Student: The target is a tetratricopeptide repeat protein from the spotted fever group, possibly just one domain, and the binder is a nanobody.

Target: MFNKQPESVANDFEKELAECDKTIKQNPSDADSYIGYGFRLRILGLRFPEKYELALEAYNKAIEFNPNDAKAYFYKGLALDALQEYEEAI

Starting design: QVQLAESGGGLVQPGGSLRLSCSASGGFSLFSATGWYRQAPGKQRELVASISGGIIPTTNYADSVKGRFTISRDNVEKRVYLEMNNLKPEDTAVYYCNAERLSDSYWGQGTQVTVSS

This is the structural model for those sequences.
Amino acid sequence: MFNKQPESVANDFEKELAECDKTIKQNPSDADSYIGYGFRLRILGLRFPEKYELALEAYNKAIEFNPNDAKAYFYKGLALDALQEYEEAI
Amino acid sequence: QVQLAESGGGLVQPGGSLRLSCSASGGFSLFSATGWYRQAPGKQRELVASISGGIIPTTNYADSVKGRFTISRDNVEKRVYLEMNNLKPEDTAVYYCNAERLSDSYWGQGTQVTVSS
């Protein structure tokens, strides 16, 4: 359950991010691709808090390409809350 | 705002060595790829070396520099390096640091490398 080494867990998530990068490069104006990337980054932020800021950047790009999509605003709020909780804990 | 700054360029004799350094505000952990490009007078900018993001990075090199140049990243010092050995006159160019994330590309101002007797 918690037996993976920190580097192995990070490597698994980095492979997922590489797939997200490929998807974005194939269609760089697709808002849903940025939402998916932001979602993965927010999860990774639980272990690597600097990733929360990149998640916010990804959701901002999703909003740029589809400003009427409530999902991007909702997930951006979750990432902001997570970043604030991390900063208050340290 | 992403800001990249190169250093380490200069004049060196053939067969010599240089190490280029690139710093980024906030470090390199948020980029999916970083690398070095070069542009000689009258030529197009070309990839020299790239290193992927993550803890276990993948590197890629132009054929013309394989075995002579080494790219590396230091996440603690927040730098990406290009170690250039056995330099040749055809390596003379302006060398640019590059970083990419979320389909955006960022460039430094360049540092001149001149290989000449």

How do they fit together?

Tutor: All structures and binding effects here are computed, not measured. Numbering runs sequentially along each chain. The nanobody sits against the target's helices, with Leu102 of CDR3 nestled among target Tyr34, Tyr37, Leu54, Glu57, Ala58 and Lys61. Around it, binder Glu100, Arg101 and Asp104 form salt bridges to target Lys25, Glu57 and Lys61, respectively. CDR1 meets target Glu50 and Lys51.

Student: Binder Ser29 hydrogen-bonds through its backbone to target Lys51, and Asp104 pairs with Lys61 but lies near the like-charged Glu57. Is S29R with D104Y an upgrade?

Tutor: No, a predicted downgrade, with no reliable pose. Losing the salt bridge may outweigh relieving the repulsion, or arginine may sit badly near Lys51.

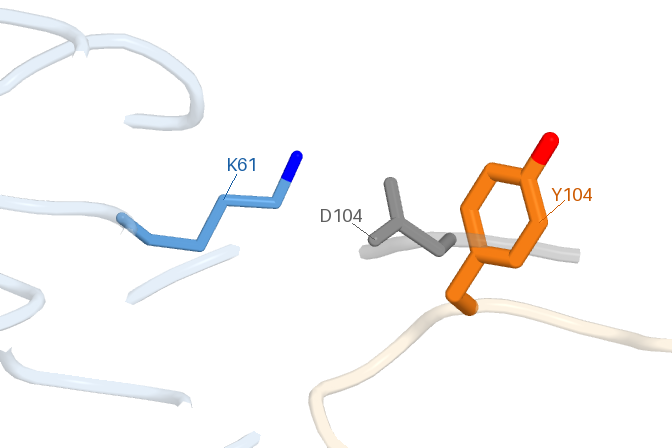
D104Y beside target Lys61, with the old side chain gray, the new one orange and target residues blue. These views use one predicted model apiece and draw its polar contacts as dashes; some don't hold up in repeat predictions, and the text doesn't count them.

Student: In CDR2, Gly54 only grazes target Glu14, and Ile56 grazes Asn11. Is G54R with I56H deleterious to binding?

Tutor: Yes, it is predicted to be deleterious. No convincing pose emerges, and such faint original contacts don't explain why.

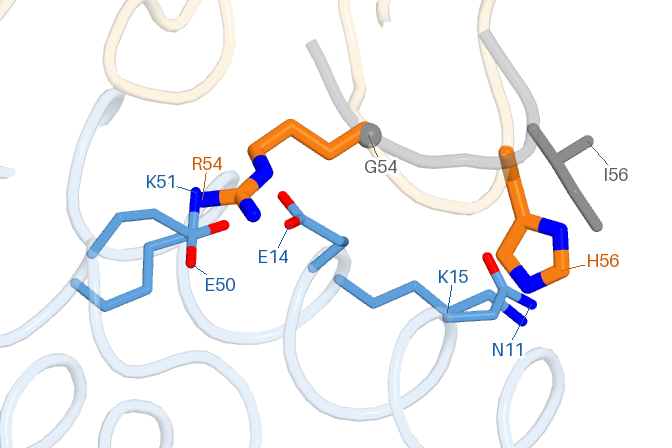
G54R and I56H laid onto the parent's pose, near target Asn11, Glu14 and Lys51.

Student: Binder Leu30 rests on target Glu50, and Ser103 hydrogen-bonds to Tyr34. Is L30N with S103A a neutral change?

Tutor: No, it's beneficial in the prediction, and this variant becomes the parent, the design to beat. Asn30 hydrogen-bonds to Lys51 and the Glu50 backbone and lies against target Leu54. Ala103 meets Ile24 and Lys25, while Leu102 trades Tyr34 for Ile24. An amide plausibly suits the charged patch and a methyl group suits Ile24, but their contributions can't be separated.

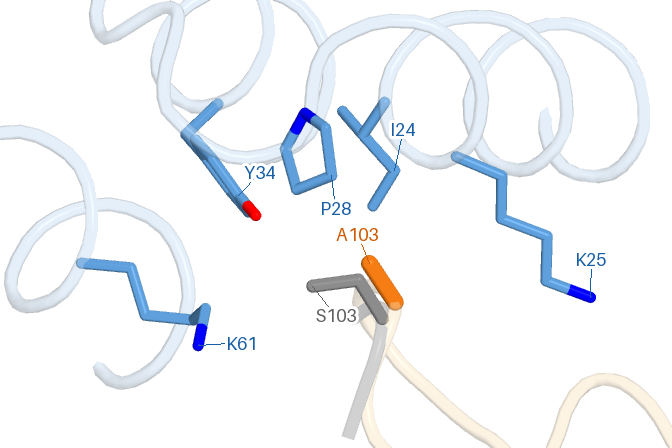
S103A with target Ile24, Lys25 and Tyr34.

Student: In this parent, neither Ile56 nor CDR3's Ser105 keeps steady contact with the target. Is I56E with S105D a gain-of-affinity pair?

Tutor: No, predicted affinity is about unchanged, so the parent stays. Glu56 only brushes target Asn11 and Asp105 has no lasting partner, so the new charges probably face mostly solvent.

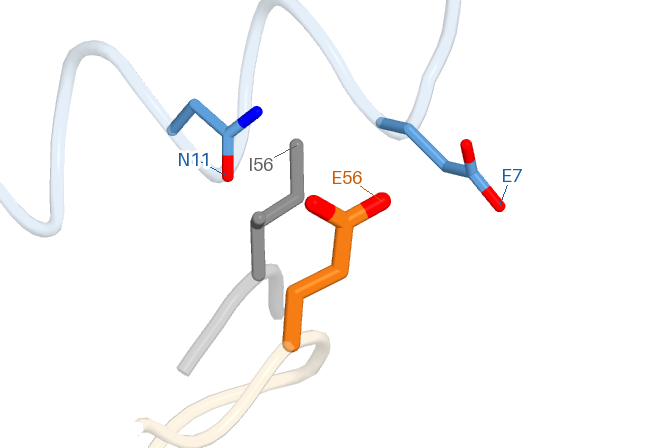
I56E near target Glu7 and Asn11.

Student: Asn30 has those hydrogen bonds, and binder Arg101 lies on target Leu54 while pairing with Glu57. So if I introduce N30F and R101T, does binding go down?

Tutor: Yes, predicted binding drops sharply, leaving no dependable pose. Phenylalanine cannot make the amide's hydrogen bonds and threonine cannot form a salt bridge; either could matter.

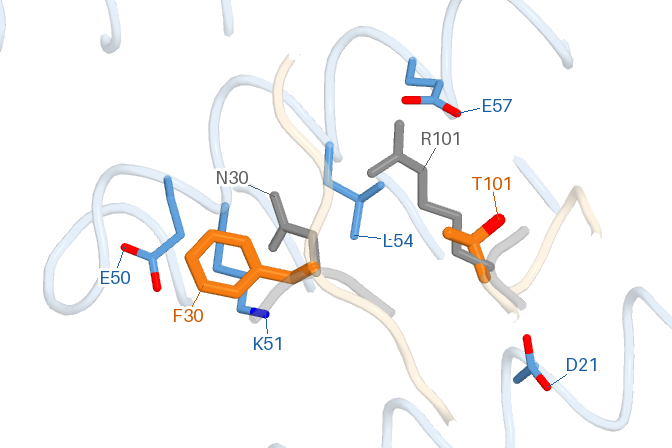
N30F and R101T overlaid on the parent's pose, with target Glu50, Lys51, Leu54 and Glu57.

Student: Binder Ile55 touches target Ala10 and makes a backbone hydrogen bond with Glu14. Leu102 fills its pocket by Ile24, Tyr37 and Leu54. With I55Q and L102I, is binding tightened or loosened?

Tutor: Greatly loosened, by the look of the prediction, which settles on no pose. Glutamine is more polar, and isoleucine branches closer to the backbone than leucine, which might spoil the pocket fit.

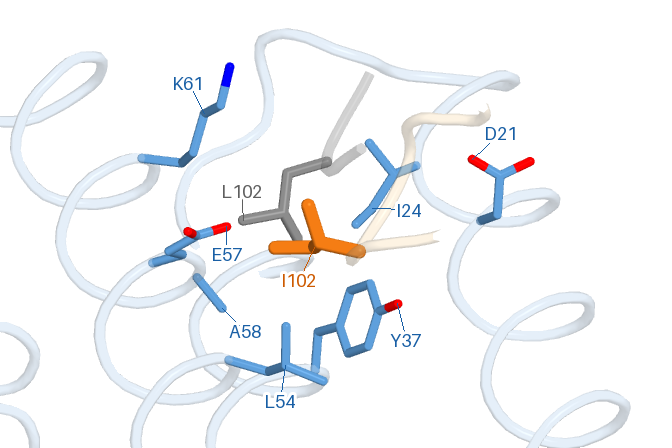
L102I among target Ile24, Tyr37, Leu54 and Ala58.

Student: Back to Ser29, bonded to target Lys51, and Asp104, paired with Lys61. Is S29T with D104N an upgrade?

Tutor: No, a large predicted downgrade, without a trustworthy pose. Asparagine keeps aspartate's shape but not its charge, so the salt bridge may matter, though threonine's added methyl could also be responsible.

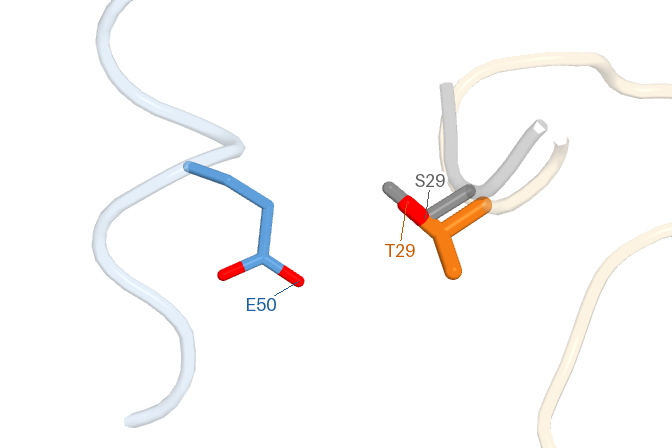
S29T beside target Glu50.

Student: Is S29F with L102Y deleterious, at the Lys51 backbone bond and the leucine pocket?

Tutor: Yes, strongly so in the model, and the binder finds no clear placement. Either aromatic ring may be too bulky for its site.

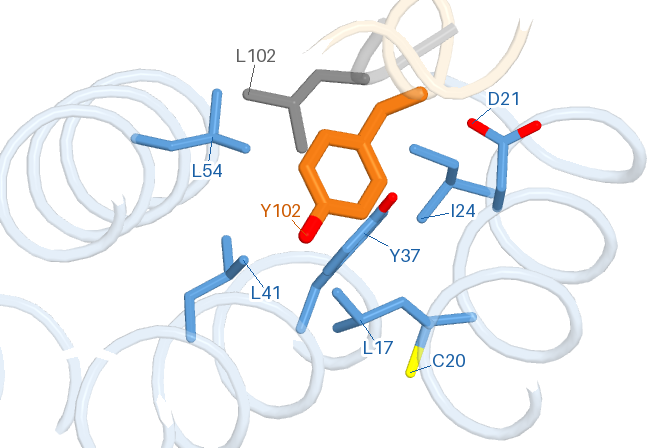
L102Y superimposed on the parent's pose, among target Leu17, Ile24, Tyr37 and Leu54.

Student: Take the pocket's Leu102 again, and Asp104 with its bridge to Lys61. Is L102Q with D104Y neutral?

Tutor: No, it's predicted to be very detrimental, again without a reliable pose. Putting an amide in a largely nonpolar pocket and removing a charge pair could both be costly.

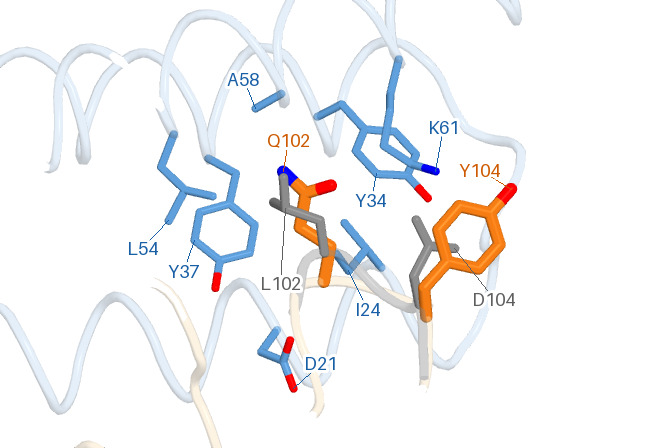
L102Q and D104Y laid onto the parent's pose, with target Ile24, Tyr37, Leu54 and Lys61.

Student: Gly54 still just skims target Glu14, and Ile56 has no steady partner. Is G54Y with I56E a gain-of-affinity pair?

Tutor: Yes, predicted affinity improves greatly, making this the new parent. Tyr54 lies against target Leu17, Tyr37, Leu41, Leu44, Lys51 and Leu54, and hydrogen-bonds to Tyr37. Both new residues make backbone hydrogen bonds with Glu14. Binder Ile55 now also reaches Phe13 and Leu44, and Arg101 lies against Glu57. The ring probably fills a hydrophobic hollow that glycine left empty. I56E did little in its earlier pairing, which points toward the tyrosine without isolating it.

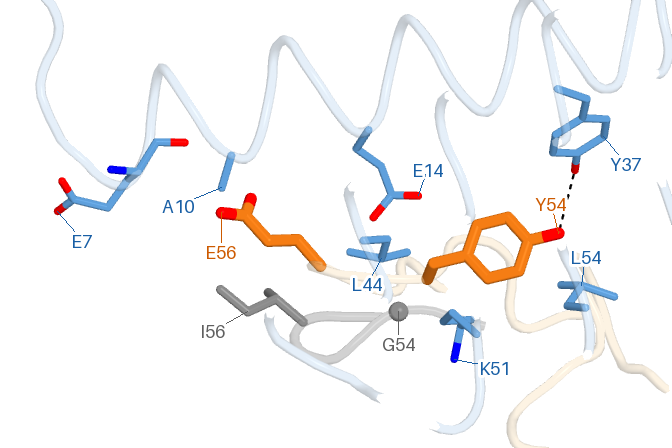
G54Y and I56E, with the old binder laid onto the new pose, near target Glu14, Tyr37, Leu44 and Leu54.

Student: Asn30 hydrogen-bonds to target Glu50 and Lys51, while binder Gly53 scarcely meets Glu14. So if I introduce N30S and G53N, does binding go down?

Tutor: Yes, it drops steeply in the prediction, and no firm pose remains. Serine may be too short, or the loop may need glycine's flexibility next to Tyr54.

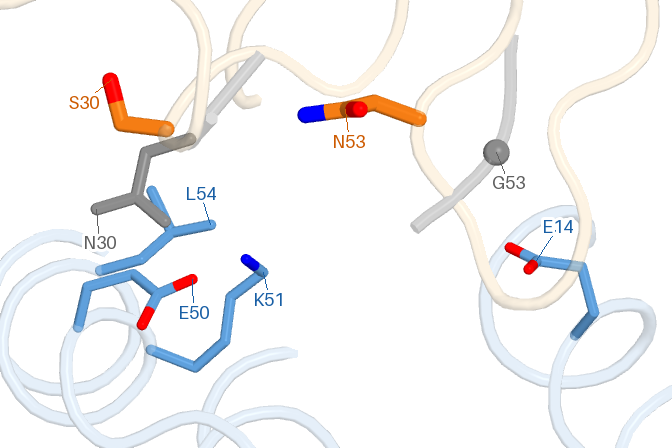
N30S and G53N overlaid on the parent's pose, with target Glu14, Glu50 and Lys51.

Student: Gly53 skims Glu14, and Leu102 sits in its pocket. With G53K and L102Y, is binding tightened or loosened?

Tutor: Much loosened, by the look of the model, and the binder docks differently. Lys53 rests on target Glu57, and Tyr102 has no steady contact. That fits a pocket too small for tyrosine, though the lysine could also disturb CDR2.

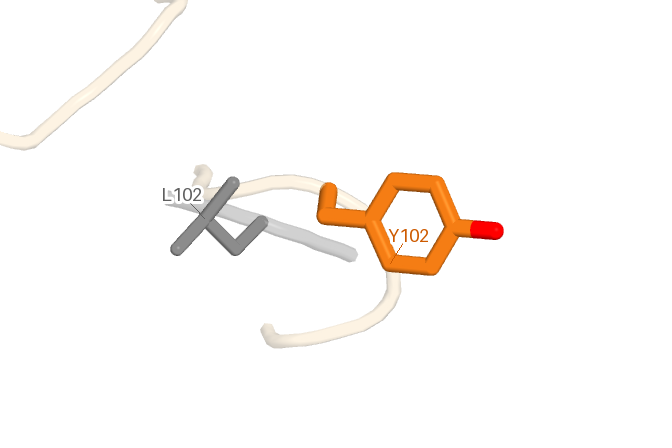
L102Y, with the old binder laid onto the new pose and no target residue close enough to draw.

Student: CDR1's Ser32 hydrogen-bonds to target Asp21, and Tyr54 occupies the hollow. Is S32R with Y54G an upgrade?

Tutor: No, a large predicted downgrade. Arg32 bonds to the Glu14 backbone and lies along Leu17, Ala18 and Asp21, but Gly54 hardly reaches the target. Binder Ile55 gives up its packing on Phe13, Glu14 and Leu44 for Ala10, and Asp104 comes close to Glu57. The arginine apparently cannot make up for the emptied hollow.

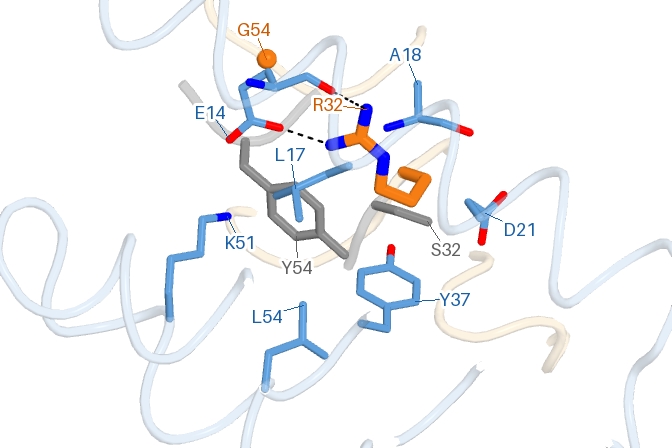
Y54G and S32R with target Glu14, Leu17, Asp21 and Tyr37.

Student: Is N30L with Y54G deleterious? It replaces the amide bonded to Glu50 and Lys51, and the ring in the hollow.

Tutor: Yes, severely, as computed. Leu30 only rests on Glu50, Gly54 grazes Glu14, and Ile55 loses the same packing. Both variants lacking the ring suggest that it also holds its neighbor in place.

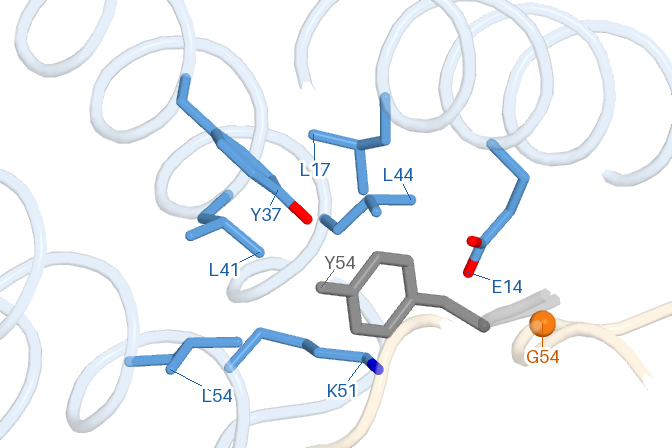
Y54G beside target Leu17, Tyr37, Leu41 and Leu44.

Student: Asn30 bonds to Glu50 and Lys51, and binder Ala103 touches target Ile24. Is N30D with A103E neutral?

Tutor: No, it's predicted to be highly detrimental, with no credible pose. Aspartate cannot donate a hydrogen bond to the Glu50 backbone, and glutamate brings bulk and charge to a small nonpolar contact.

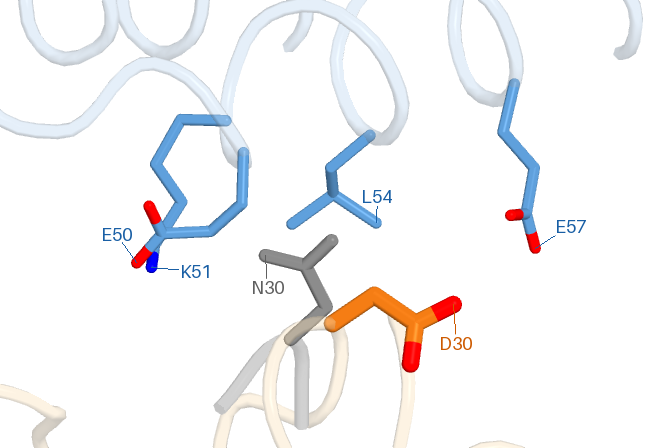
N30D laid onto the parent's pose, near target Glu50, Lys51 and Glu57.

Student: Binder Glu100 pairs with target Lys25 but sits near Asp21. Is E100Y, with N30D at the Glu50 and Lys51 contact, a gain-of-affinity pair?

Tutor: No, it reduces predicted affinity. Asp30 gains a salt bridge to Lys51 but loses the Glu50 and Leu54 contacts, and Tyr100 merely leans on Lys25. Binder Tyr54 stops packing against Tyr37, and Arg101 against Leu54 and Glu57. The new charge pair seemingly doesn't repay those losses.

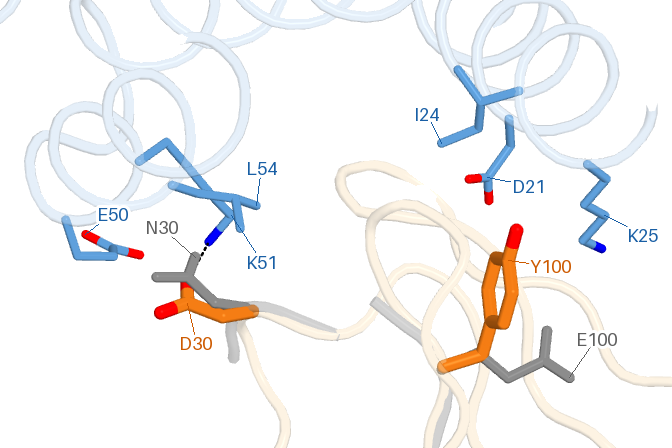
N30D and E100Y with target Asp21, Lys25, Glu50 and Lys51.

Student: Tyr54 fills the hollow and Leu102 the pocket. So if I introduce Y54E and L102E, does binding go down?

Tutor: Yes, predicted binding drops heavily, and no pose is convincing. Burying carboxylates among nonpolar side chains would strip them of water with little compensation.

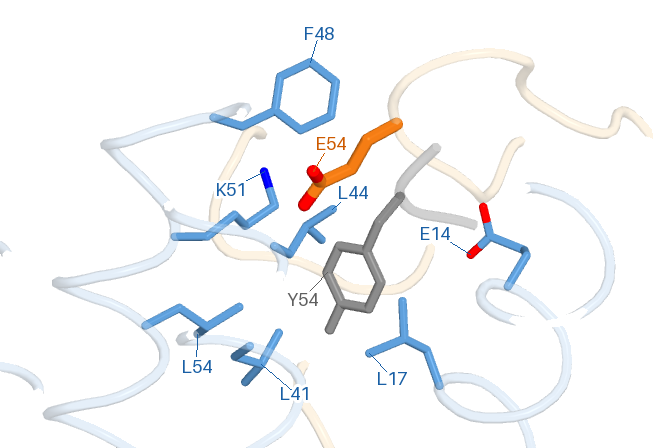
Y54E superimposed on the parent's pose, among target Leu17, Leu41, Leu44 and Leu54.

Student: Asn30 bonds to Glu50 and Lys51, and Glu56 bonds through its backbone to Glu14. With N30L and E56I, is binding tightened or loosened?

Tutor: Seemingly neither, in the prediction, so the parent stays. Leu30 lies against target Glu50 and Leu54. Ile56 keeps the backbone bond and touches Ala10 and Asn11, while Ile55 stops packing on Glu14. Nonpolar contact may offset the lost hydrogen bonds. This also suggests that the earlier N30L and Y54G pair suffered mainly from losing tyrosine.

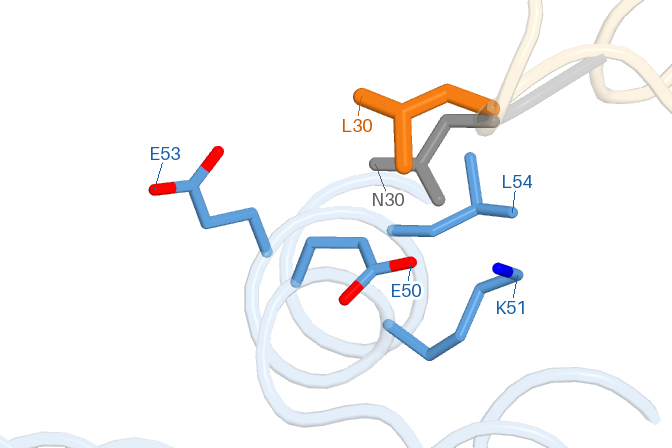
N30L with target Glu50, Lys51 and Leu54.

Student: Which design is best overall?

Tutor: The one carrying L30N, S103A, G54Y and I56E, predicted to bind far better than the start, with a confidently modelled interface.

Final design: QVQLAESGGGLVQPGGSLRLSCSASGGFSNFSATGWYRQAPGKQRELVASISGYIEPTTNYADSVKGRFTISRDNVEKRVYLEMNNLKPEDTAVYYCNAERLADSYWGQGTQVTVSS

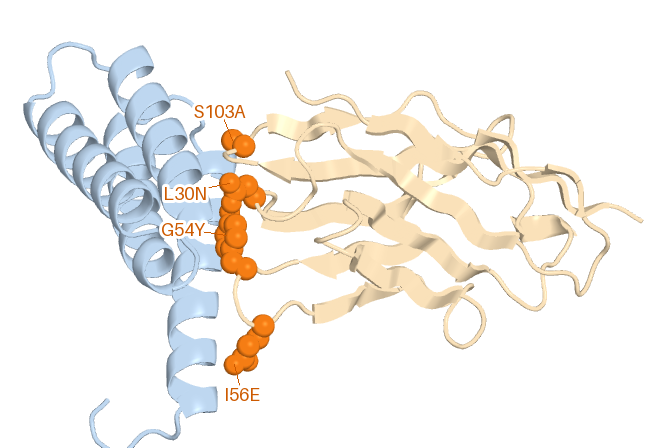
The final complex, target pale blue and binder pale orange, with side chains that differ from the start as orange spheres.

Student: What does this target want from a binder?

Tutor: The predictions favor two hydrophobic anchors: tyrosine at binder position 54, in the hollow by target Leu17, Tyr37, Leu41 and Leu44, and leucine at 102, between target Ile24, Tyr37 and Leu54. Ile55 supports the first, and a small Ala103 sits beside the second. They favor keeping Glu100, Arg101 and Asp104 paired with target Lys25, Glu57 and Lys61, along with Ser29, Ser32 and Gly53. Position 30 accommodates asparagine or leucine, and 56, which bonds through its backbone, glutamate or isoleucine.

They argue against emptying or charging the hollow, reshaping Leu102 or making it polar, putting aspartate at 30, and removing those salt bridges. Since the substitutions all come in pairs, each single-position preference remains an inference.